Engineer: A single tryptophan stands out among the small polar residues and hydrophobic patches of this site. The target is an FMN-binding pyridoxamine 5'-phosphate oxidase from Actinomycetes, and the binder is a 79-residue minibinder.

Target sequence: MSSSSQTEQQQITFDEVSGLLAEARNYWICTVRPDSRPHAAPVWAVWRNGCVVFSSPDSTVKARNLETNAEATVHLESGDEVVIVDGHATRVDDEDELRALGAAFTEKYGAITGVAYDLVQARSMGMAVISVRAEVVRGWHAGAAFMANRWTLGPDGLPVAQTSVNAADLA

Starting binder: SDDDDEEIEELVKKLSPASKKIAKKLLKRIKKVLKKYGPKSPSSKYVRKMIIKELKAELKNPNAQLLKERLIHILRLFA

Co-folded model of the target and the binder:
């Protein structure tokens, strides 16, 4: 028996993917320009209730792109432990939501930076707060023979369907 | 605002030599970006308030590498 099979990664689970999304420092946000050319930029974000939430000045390319095409892809940094989120972006304007998101940003990044983040103030001062609601999440470990999982998420941010496929067919 | 710019300059003067060197370099770059995006815009005013908060945090708990990361993050907001 090849005992080295204990070192092979198993197919990634949604719990693992959620953990990776929650823990990531940097996220890549991919948007579509009005002329259909892609745009990608790194952001800080929180993973909350099935949404990747970040802030940006209203005038940036990514913020303007999402005004004309709300489809977005967000992916993490690793090509060996892959997480990709396809979703729909909306602006967050509700004050209670902005307070909760500010608390989440402060908990995540404030522990690193020593700074509290106030998204109510940010929003009132020309910063967009953008929530990408995850509709589809894909993930795989390179060591799992490229077997990927694809989850369709419901409005509560929890999986309602799962398909296991060869990652090469999804890439 | 003019008041926020003055406060930033005063806070930088109080930093350790290592942190001051980092702050002067990165704040110069941030100023160029703010000028491009409208130095009087609401988001530029918000960014100045973030800088003040981060410089105050640096004075309370000095860490030059962390200050570098904070100020680089501000630059990346405009990416």
């Amino acid at each position: 028996m090849s005992s080295s099979s204990q070192t092979e990664q198993q197919q990634i689970t949604f719990d693992e993917v959620s953990g990776l999304l929650a823990e990531a420092r940097n996220y890549w946000i991919c948007t579509v320009r009005p002329d259909s050319r892609p745009h990608a930029a790194p952001v800080w974000a929180v993973w909350r209730n099935g949404c990747v939430v970040f802030s940006s000045p209203d005038s940036t390319v990514k913020a303007r792109n999402l005004e004309t095409n709300a489809e977005a892809t967000v992916h993490l940094e690793s090509g060996d432990e892959v997480v990709i989120v396809d979703g729909h972006a909306t602006r967050v304007d509700d004050e209670d939501e902005l307070r909760a998101l500010g608390a989440a940003f402060t908990e995540k990044y404030g522990a690193i930076t020593g700074v509290a983040y106030d998204l109510v103030q940010a929003r009132s001062m020309g910063m967009a707060v953008i929530s990408v609601r995850a509709e589809v999440v894909r993930g795989w470990h390179a060591g799992a023979a490229f077997m990927a999982n694809r989850w369709t998420l419901g409005p509560d941010g929890l999986p309602v369907a799962q398909t296991s496929v060869n990652a090469a067919d999804l890439a | 605002s003019d008041d926020d710019d003055e406060e930033i300059e005063e806070l930088v003067k109080k930093l350790s030599p290592a942190s001051k060197k980092i702050a002067k370099k990165l704040l110069k770059r941030i100023k160029k970006v703010l000028k491009k995006y409208g130095p009087k815009s609401p988001s530029s005013k918000y960014v100045r308030k973030m800088i003040i908060k981060e410089l105050k945090a640096e004075l309370k708990n000095p860490n030059a590498q962390l200050l570098k990361e904070r100020l680089i993050h501000i630059l990346r907001l405009f990416a």

Analyst: All structures and binding effects here are predictions, with no binder ever made or assayed. That tryptophan is target W44. The binder's fourth helix lies across it and target R25, I112 and P57, while its third helix covers target V115 and M125.

Engineer: Each candidate edits the template, the best binder so far. What does L66H+R76N do in the fourth helix?

Analyst: It is expected to help greatly, and becomes the template. H66 keeps leucine's contact with target I112. Where R76 only grazed target N26, P42 and K62, N76 settles against that proline, while binder K53 leaves target V115. A short, neutral side chain may suit a spot near a lysine, though either edit could be responsible.

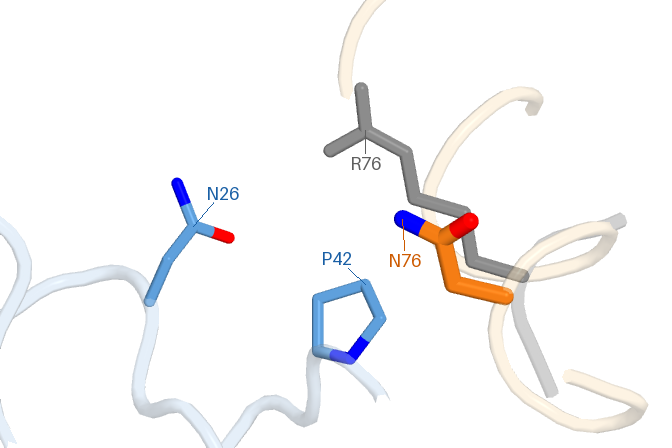
R76N beside target N26 and P42, with the old side chain gray, the new one orange and target residues blue. Dashes in these pictures mark polar contacts in a single prediction; a bond that most other predictions lack is treated as absent in the text.

Engineer: And Y37F+L77I, in the second and fourth helices?

Analyst: That pair is expected to hurt badly. F37 retains target S59 and adds T60. I77 keeps leucine's backbone hydrogen bond to target K62 but trades M127 for P57. Isoleucine's branching near the backbone may keep it from the methionine, although Y37's lost hydroxyl could also matter.

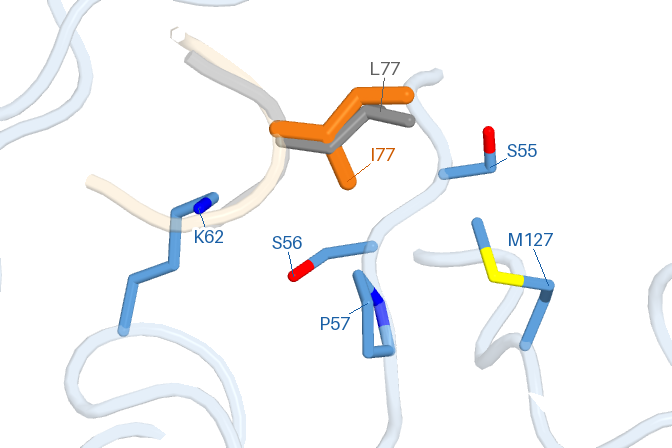
L77I among target S56, P57, K62 and M127.

Engineer: What about P42E+H73Y?

Analyst: Expect it to hurt severely. Binder position 42, early in the third helix, still meets target M125, position 73 still meets W44, and binder K53 regains target V115. These contacts don't explain the drop.

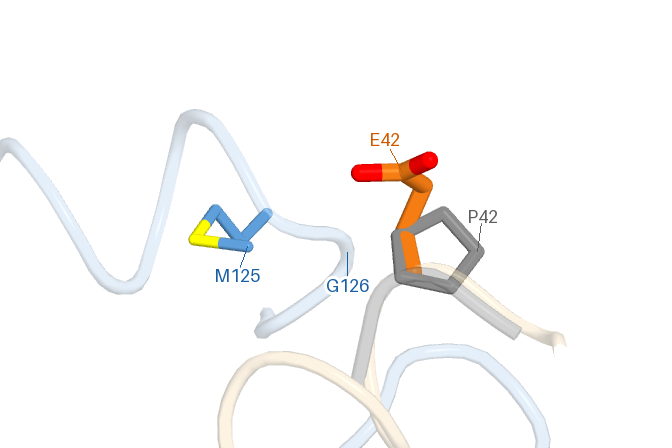
P42E near target M125 and G126.

Engineer: How does K49A+L77R fare?

Analyst: It is expected to hurt a great deal, and no reliable binding arrangement emerges. Binder K49 only brushed target M125, whereas L77 lay against M127. Putting a positive charge in that hydrophobic contact, close to target K62, is the likelier problem.

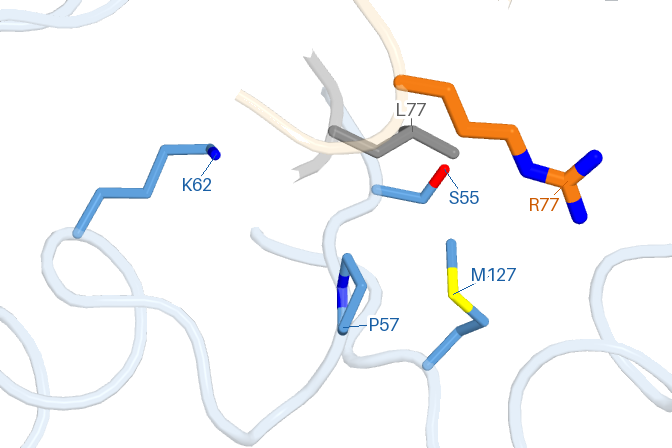
L77R with target S55, P57, K62 and M127.

Engineer: Y46L+M50Q, both in the third helix?

Analyst: These are expected to hurt heavily, leaving the binder's placement uncertain. Its Y46 spanned target A122, M125 and M127, while M50 skimmed V115 and Y117. Leucine may be too small to replace the ring, and glutamine makes the neighbouring surface more polar.

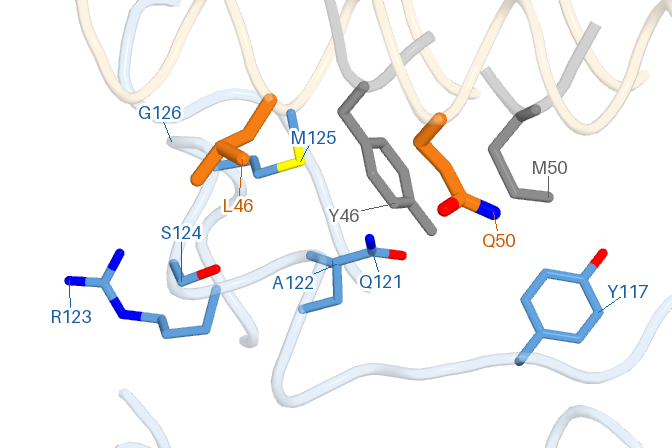
Y46L+M50Q laid onto the template's pose, near target Y117, A122 and M125.

Engineer: What happens with P42L+F78Q?

Analyst: The pair is expected to hurt sharply, with no trustworthy docking. Binder P42 rested on target M125, and F78 on P57. Aromatic rings stack well on proline, which glutamine may not reproduce, and the binder's own proline may help shape its helix.

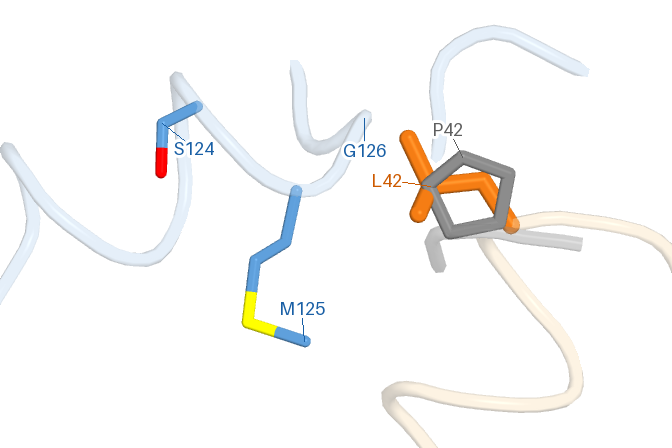
P42L beside target S124, M125 and G126.

Engineer: And Y46R+E54D?

Analyst: They are expected to hurt considerably, and the binding mode is unresolved. Arginine puts a charge where the binder's tyrosine covered two target methionines. Aspartate shortens the side chain that reached target V115 and is less favorable in a helix. Either could contribute.

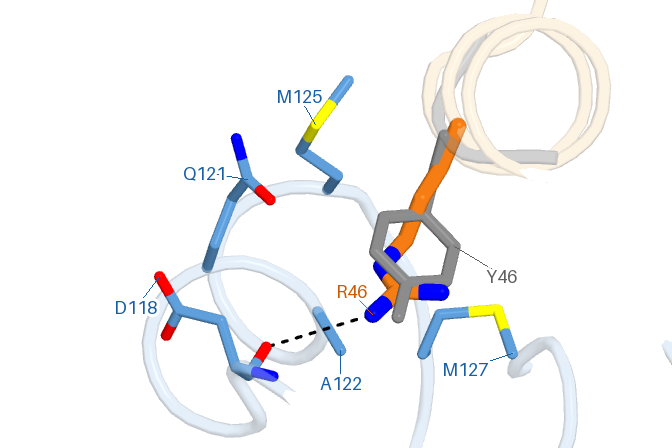
Y46R near target Q121, A122, M125 and M127.

Engineer: What does P42M+A79Y do?

Analyst: It is expected to hurt a lot, and the binder adopts a different pose. Its M42 finds no lasting partner in place of target M125. The terminal residue gives up its backbone hydrogen bond to target K62 for one to R25, and now lies against W44, I112 and T113. Its bulk may not fit the original position.

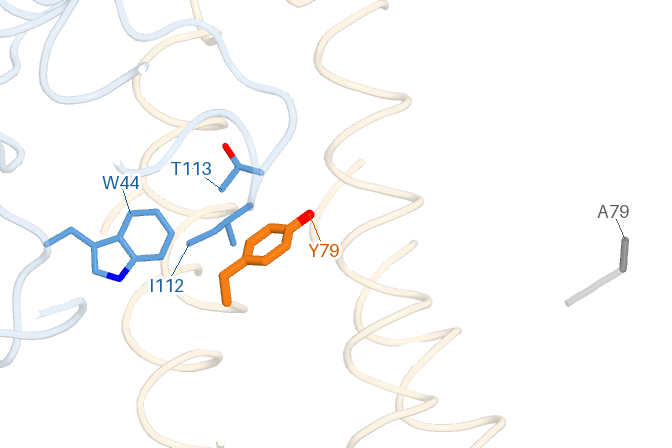
A79Y with target W44, I112 and T113, the old binder laid onto the new pose.

Engineer: How about K53Q+F78Y?

Analyst: This is expected to help, and it becomes the template. Y78 keeps a ring on target P57, and Q53, like the lysine, hardly reaches V115. Binder Y37 gains target T60 and Y46 gains Q121, while binder E54 slips off V115 and R70 loses its hydrogen bond to the T113 backbone. That mixed exchange singles out neither edit.

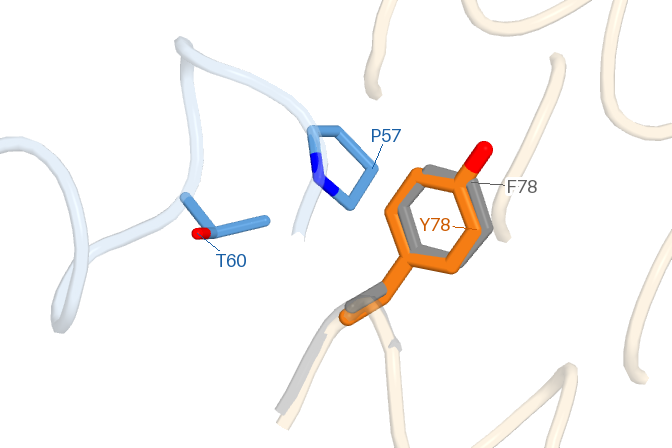
F78Y beside target P57 and T60.

Engineer: And S43L+Y78L?

Analyst: Expect them to hurt substantially. Binder S43 touched target P57 and G126 and made a backbone-to-backbone hydrogen bond with M125. L43 keeps only P57, which L78 merely grazes. Binder P42, Y37 and A57 lose target M125, T60 and G114 respectively, though L77 gains P57. Extra bulk at 43 may push the backbones apart.

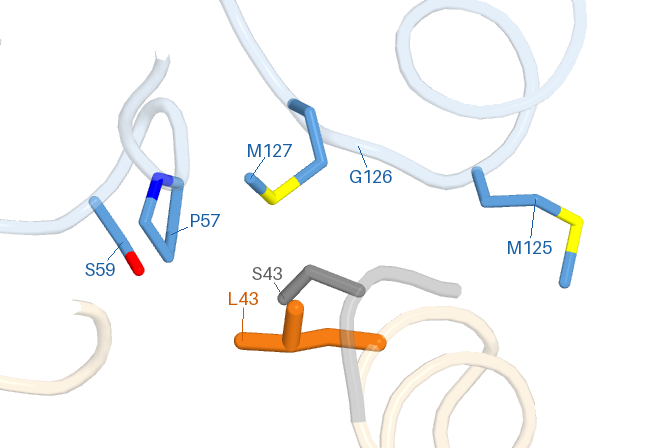
S43L among target P57, M125, G126 and M127.

Engineer: What comes of E54F+E69L?

Analyst: The combination is expected to help and is carried forward as the template. Binder E54 scarcely reached target T113 and V115, but F54 covers both. L69 keeps target R25 and adds I112. Binder H66 and R70 also gain hydrogen bonds to the target backbone at A111 and T113. Nonpolar side chains plausibly seat this patch better than the two acids did.

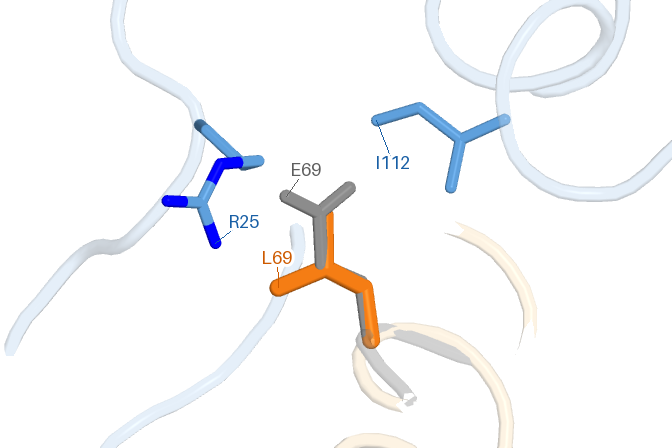
E69L next to target R25 and I112.

Engineer: L69F+R70I, in the fourth helix?

Analyst: It is expected to make little difference, so the template stays. F69 holds target R25 but drops I112. I70 touches I112 and T113 without arginine's hydrogen bonds to their backbone. Binder H66 and A79 lose their hydrogen bonds too, and L77 leaves target M127, while M50 gains Y117. The contacts alone would suggest a worse result.

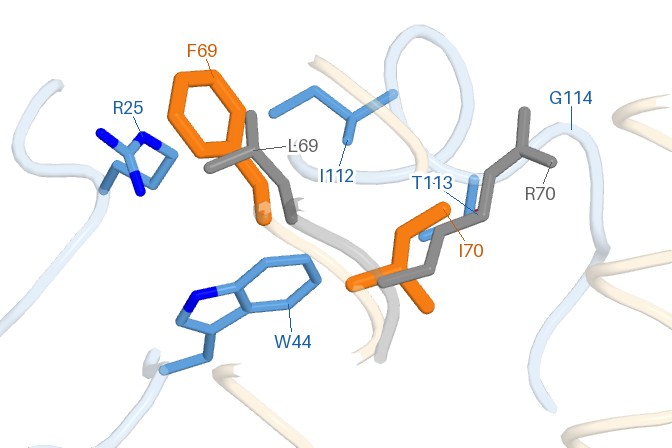
L69F+R70I near target R25, W44, I112 and T113.

Engineer: What about Y37H+K45I?

Analyst: The expected effect is roughly neutral, and neither edit is kept. H37 only brushes target S59, where tyrosine covered S59 and T60. In the third helix, I45 makes fuller contact with target M125 than lysine did. The loss and gain may cancel.

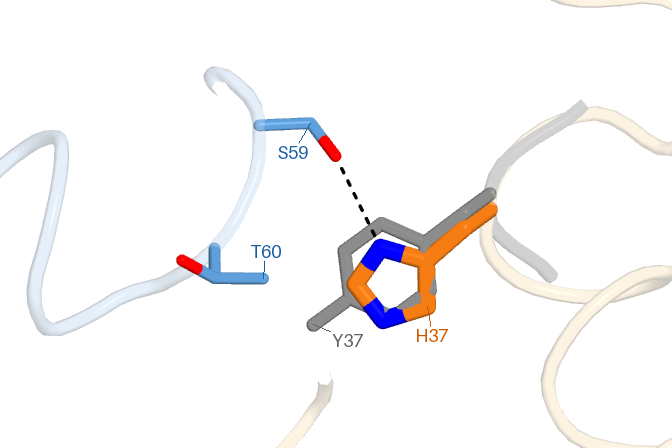
Y37H beside target S59 and T60.

Engineer: And F54R+A79G?

Analyst: That is expected to hurt. R54 keeps target T113 but loses V115, a hydrophobic partner better suited to phenylalanine. G79 preserves the backbone hydrogen bond to target K62, though glycine may loosen the binder's end.

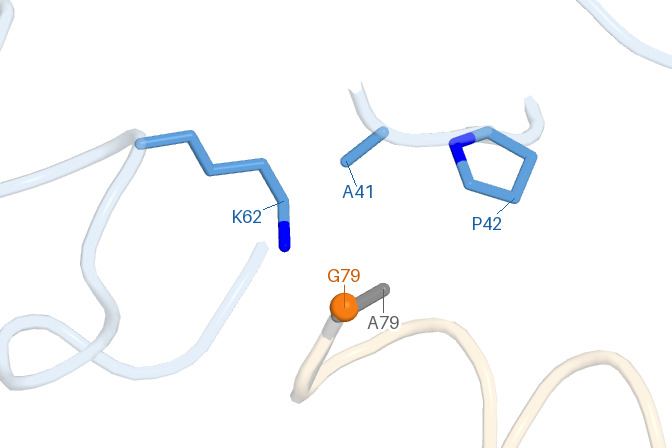
A79G with target A41, P42 and K62.

Engineer: What if the pair is Y78T+A79G?

Analyst: It too is expected to hurt. T78 only skims target P57 and T60, in place of the ring's contact with the proline, and G79 again holds K62. Both candidates share the glycine, so its cost can't be separated from its partners'.

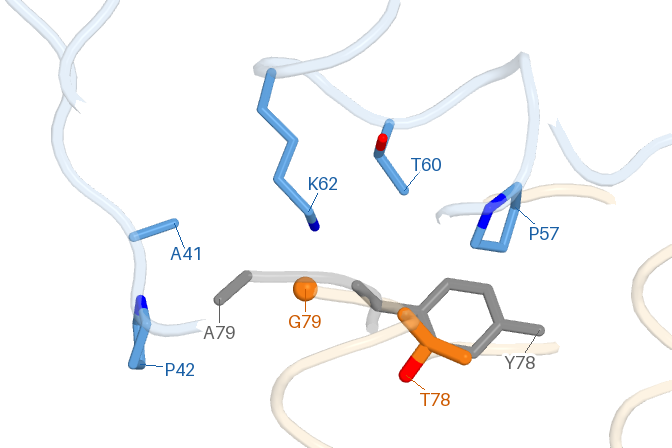
Y78T+A79G near target P42, P57, T60 and K62.

Engineer: How does Y46W+H66F do?

Analyst: No real change is expected, and the template stands. W46 covers target A122, M125 and M127, as tyrosine did, plus Q121. F66 stays on target I112 and touches A111, but cannot make histidine's hydrogen bond. Binder S43 loses target G126. These aromatic swaps appear tolerable together.

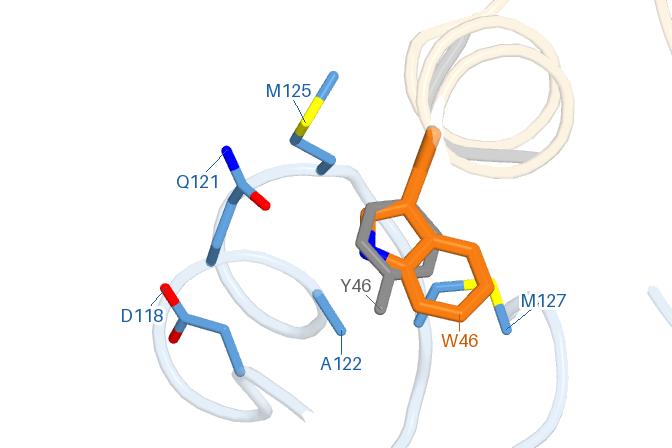
Y46W among target Q121, A122, M125 and M127.

Engineer: And F54L+L69E?

Analyst: They are expected to hurt markedly. L54 still meets target T113 and V115, but E69 only grazes R25, W44 and I112. Binder H66 loses both A111 and I112, and A57 leaves target G114. Although the starting glutamate formed a salt bridge with R25, leucine seems to support this patch better. The smaller residue at 54 may share the blame.

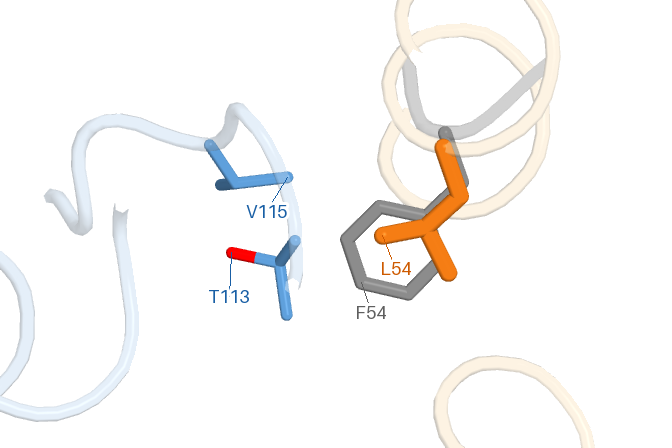
F54L beside target T113 and V115.

Engineer: What does H66F+H73I give?

Analyst: It is expected to hurt badly. F66 again swaps the hydrogen bond to target A111 for simple contact, and binder S43 again loses target G126. I73 still touches target W44. Since H66F was tolerated alongside Y46W, suspicion falls on H73I. Tyrosine there also appeared in a poor candidate, so W44 may prefer histidine specifically.

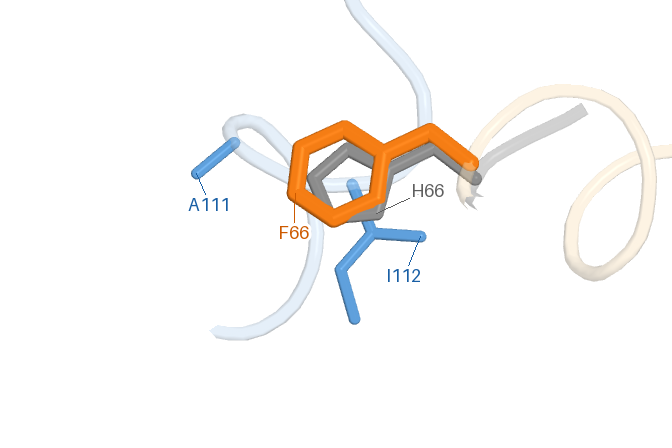
H66F next to target A111 and I112.

Engineer: Which design is best overall?

Analyst: The one carrying K53Q+E54F+L66H+E69L+R76N+F78Y. It is predicted to be far better than the start, with a confidently modelled interface.

Final binder: SDDDDEEIEELVKKLSPASKKIAKKLLKRIKKVLKKYGPKSPSSKYVRKMIIQFLKAELKNPNAQHLKLRLIHILNLYA

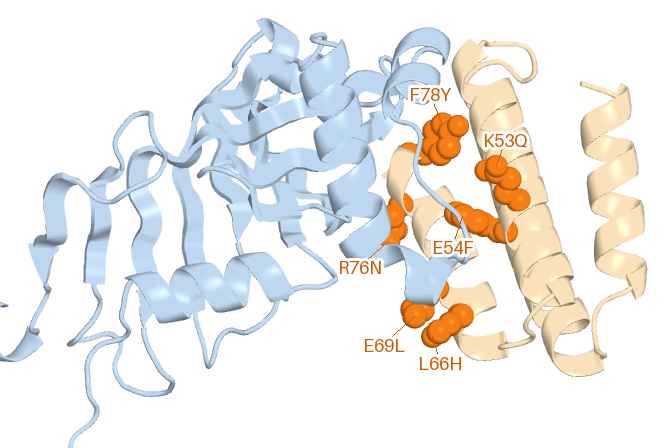
The final complex, with the target pale blue, the binder pale orange and side chains that differ from the start as orange spheres.

Engineer: So what does this target want from a binder?

Analyst: The edits came in pairs, so single preferences are inferences. The predictions favor aromatic rings at binder 46 over target M125 and M127, at 54 over T113 and V115, and at 78 on P57. They favor leucine at 69 by target I112 and at 77 by M127, histidine at 73 on W44, and a short, neutral residue at 76 by the target's P42. Binder P42, S43 and A79 are best left alone, with the latter two making backbone hydrogen bonds to target M125 and K62. Binder H66 and R70 bond to the target backbone from A111 to T113, but seem more replaceable. The predictions disfavor charge at 46, 54, 69 and 77, losing the ring at 46 or 78, and bulk at 43 or 79.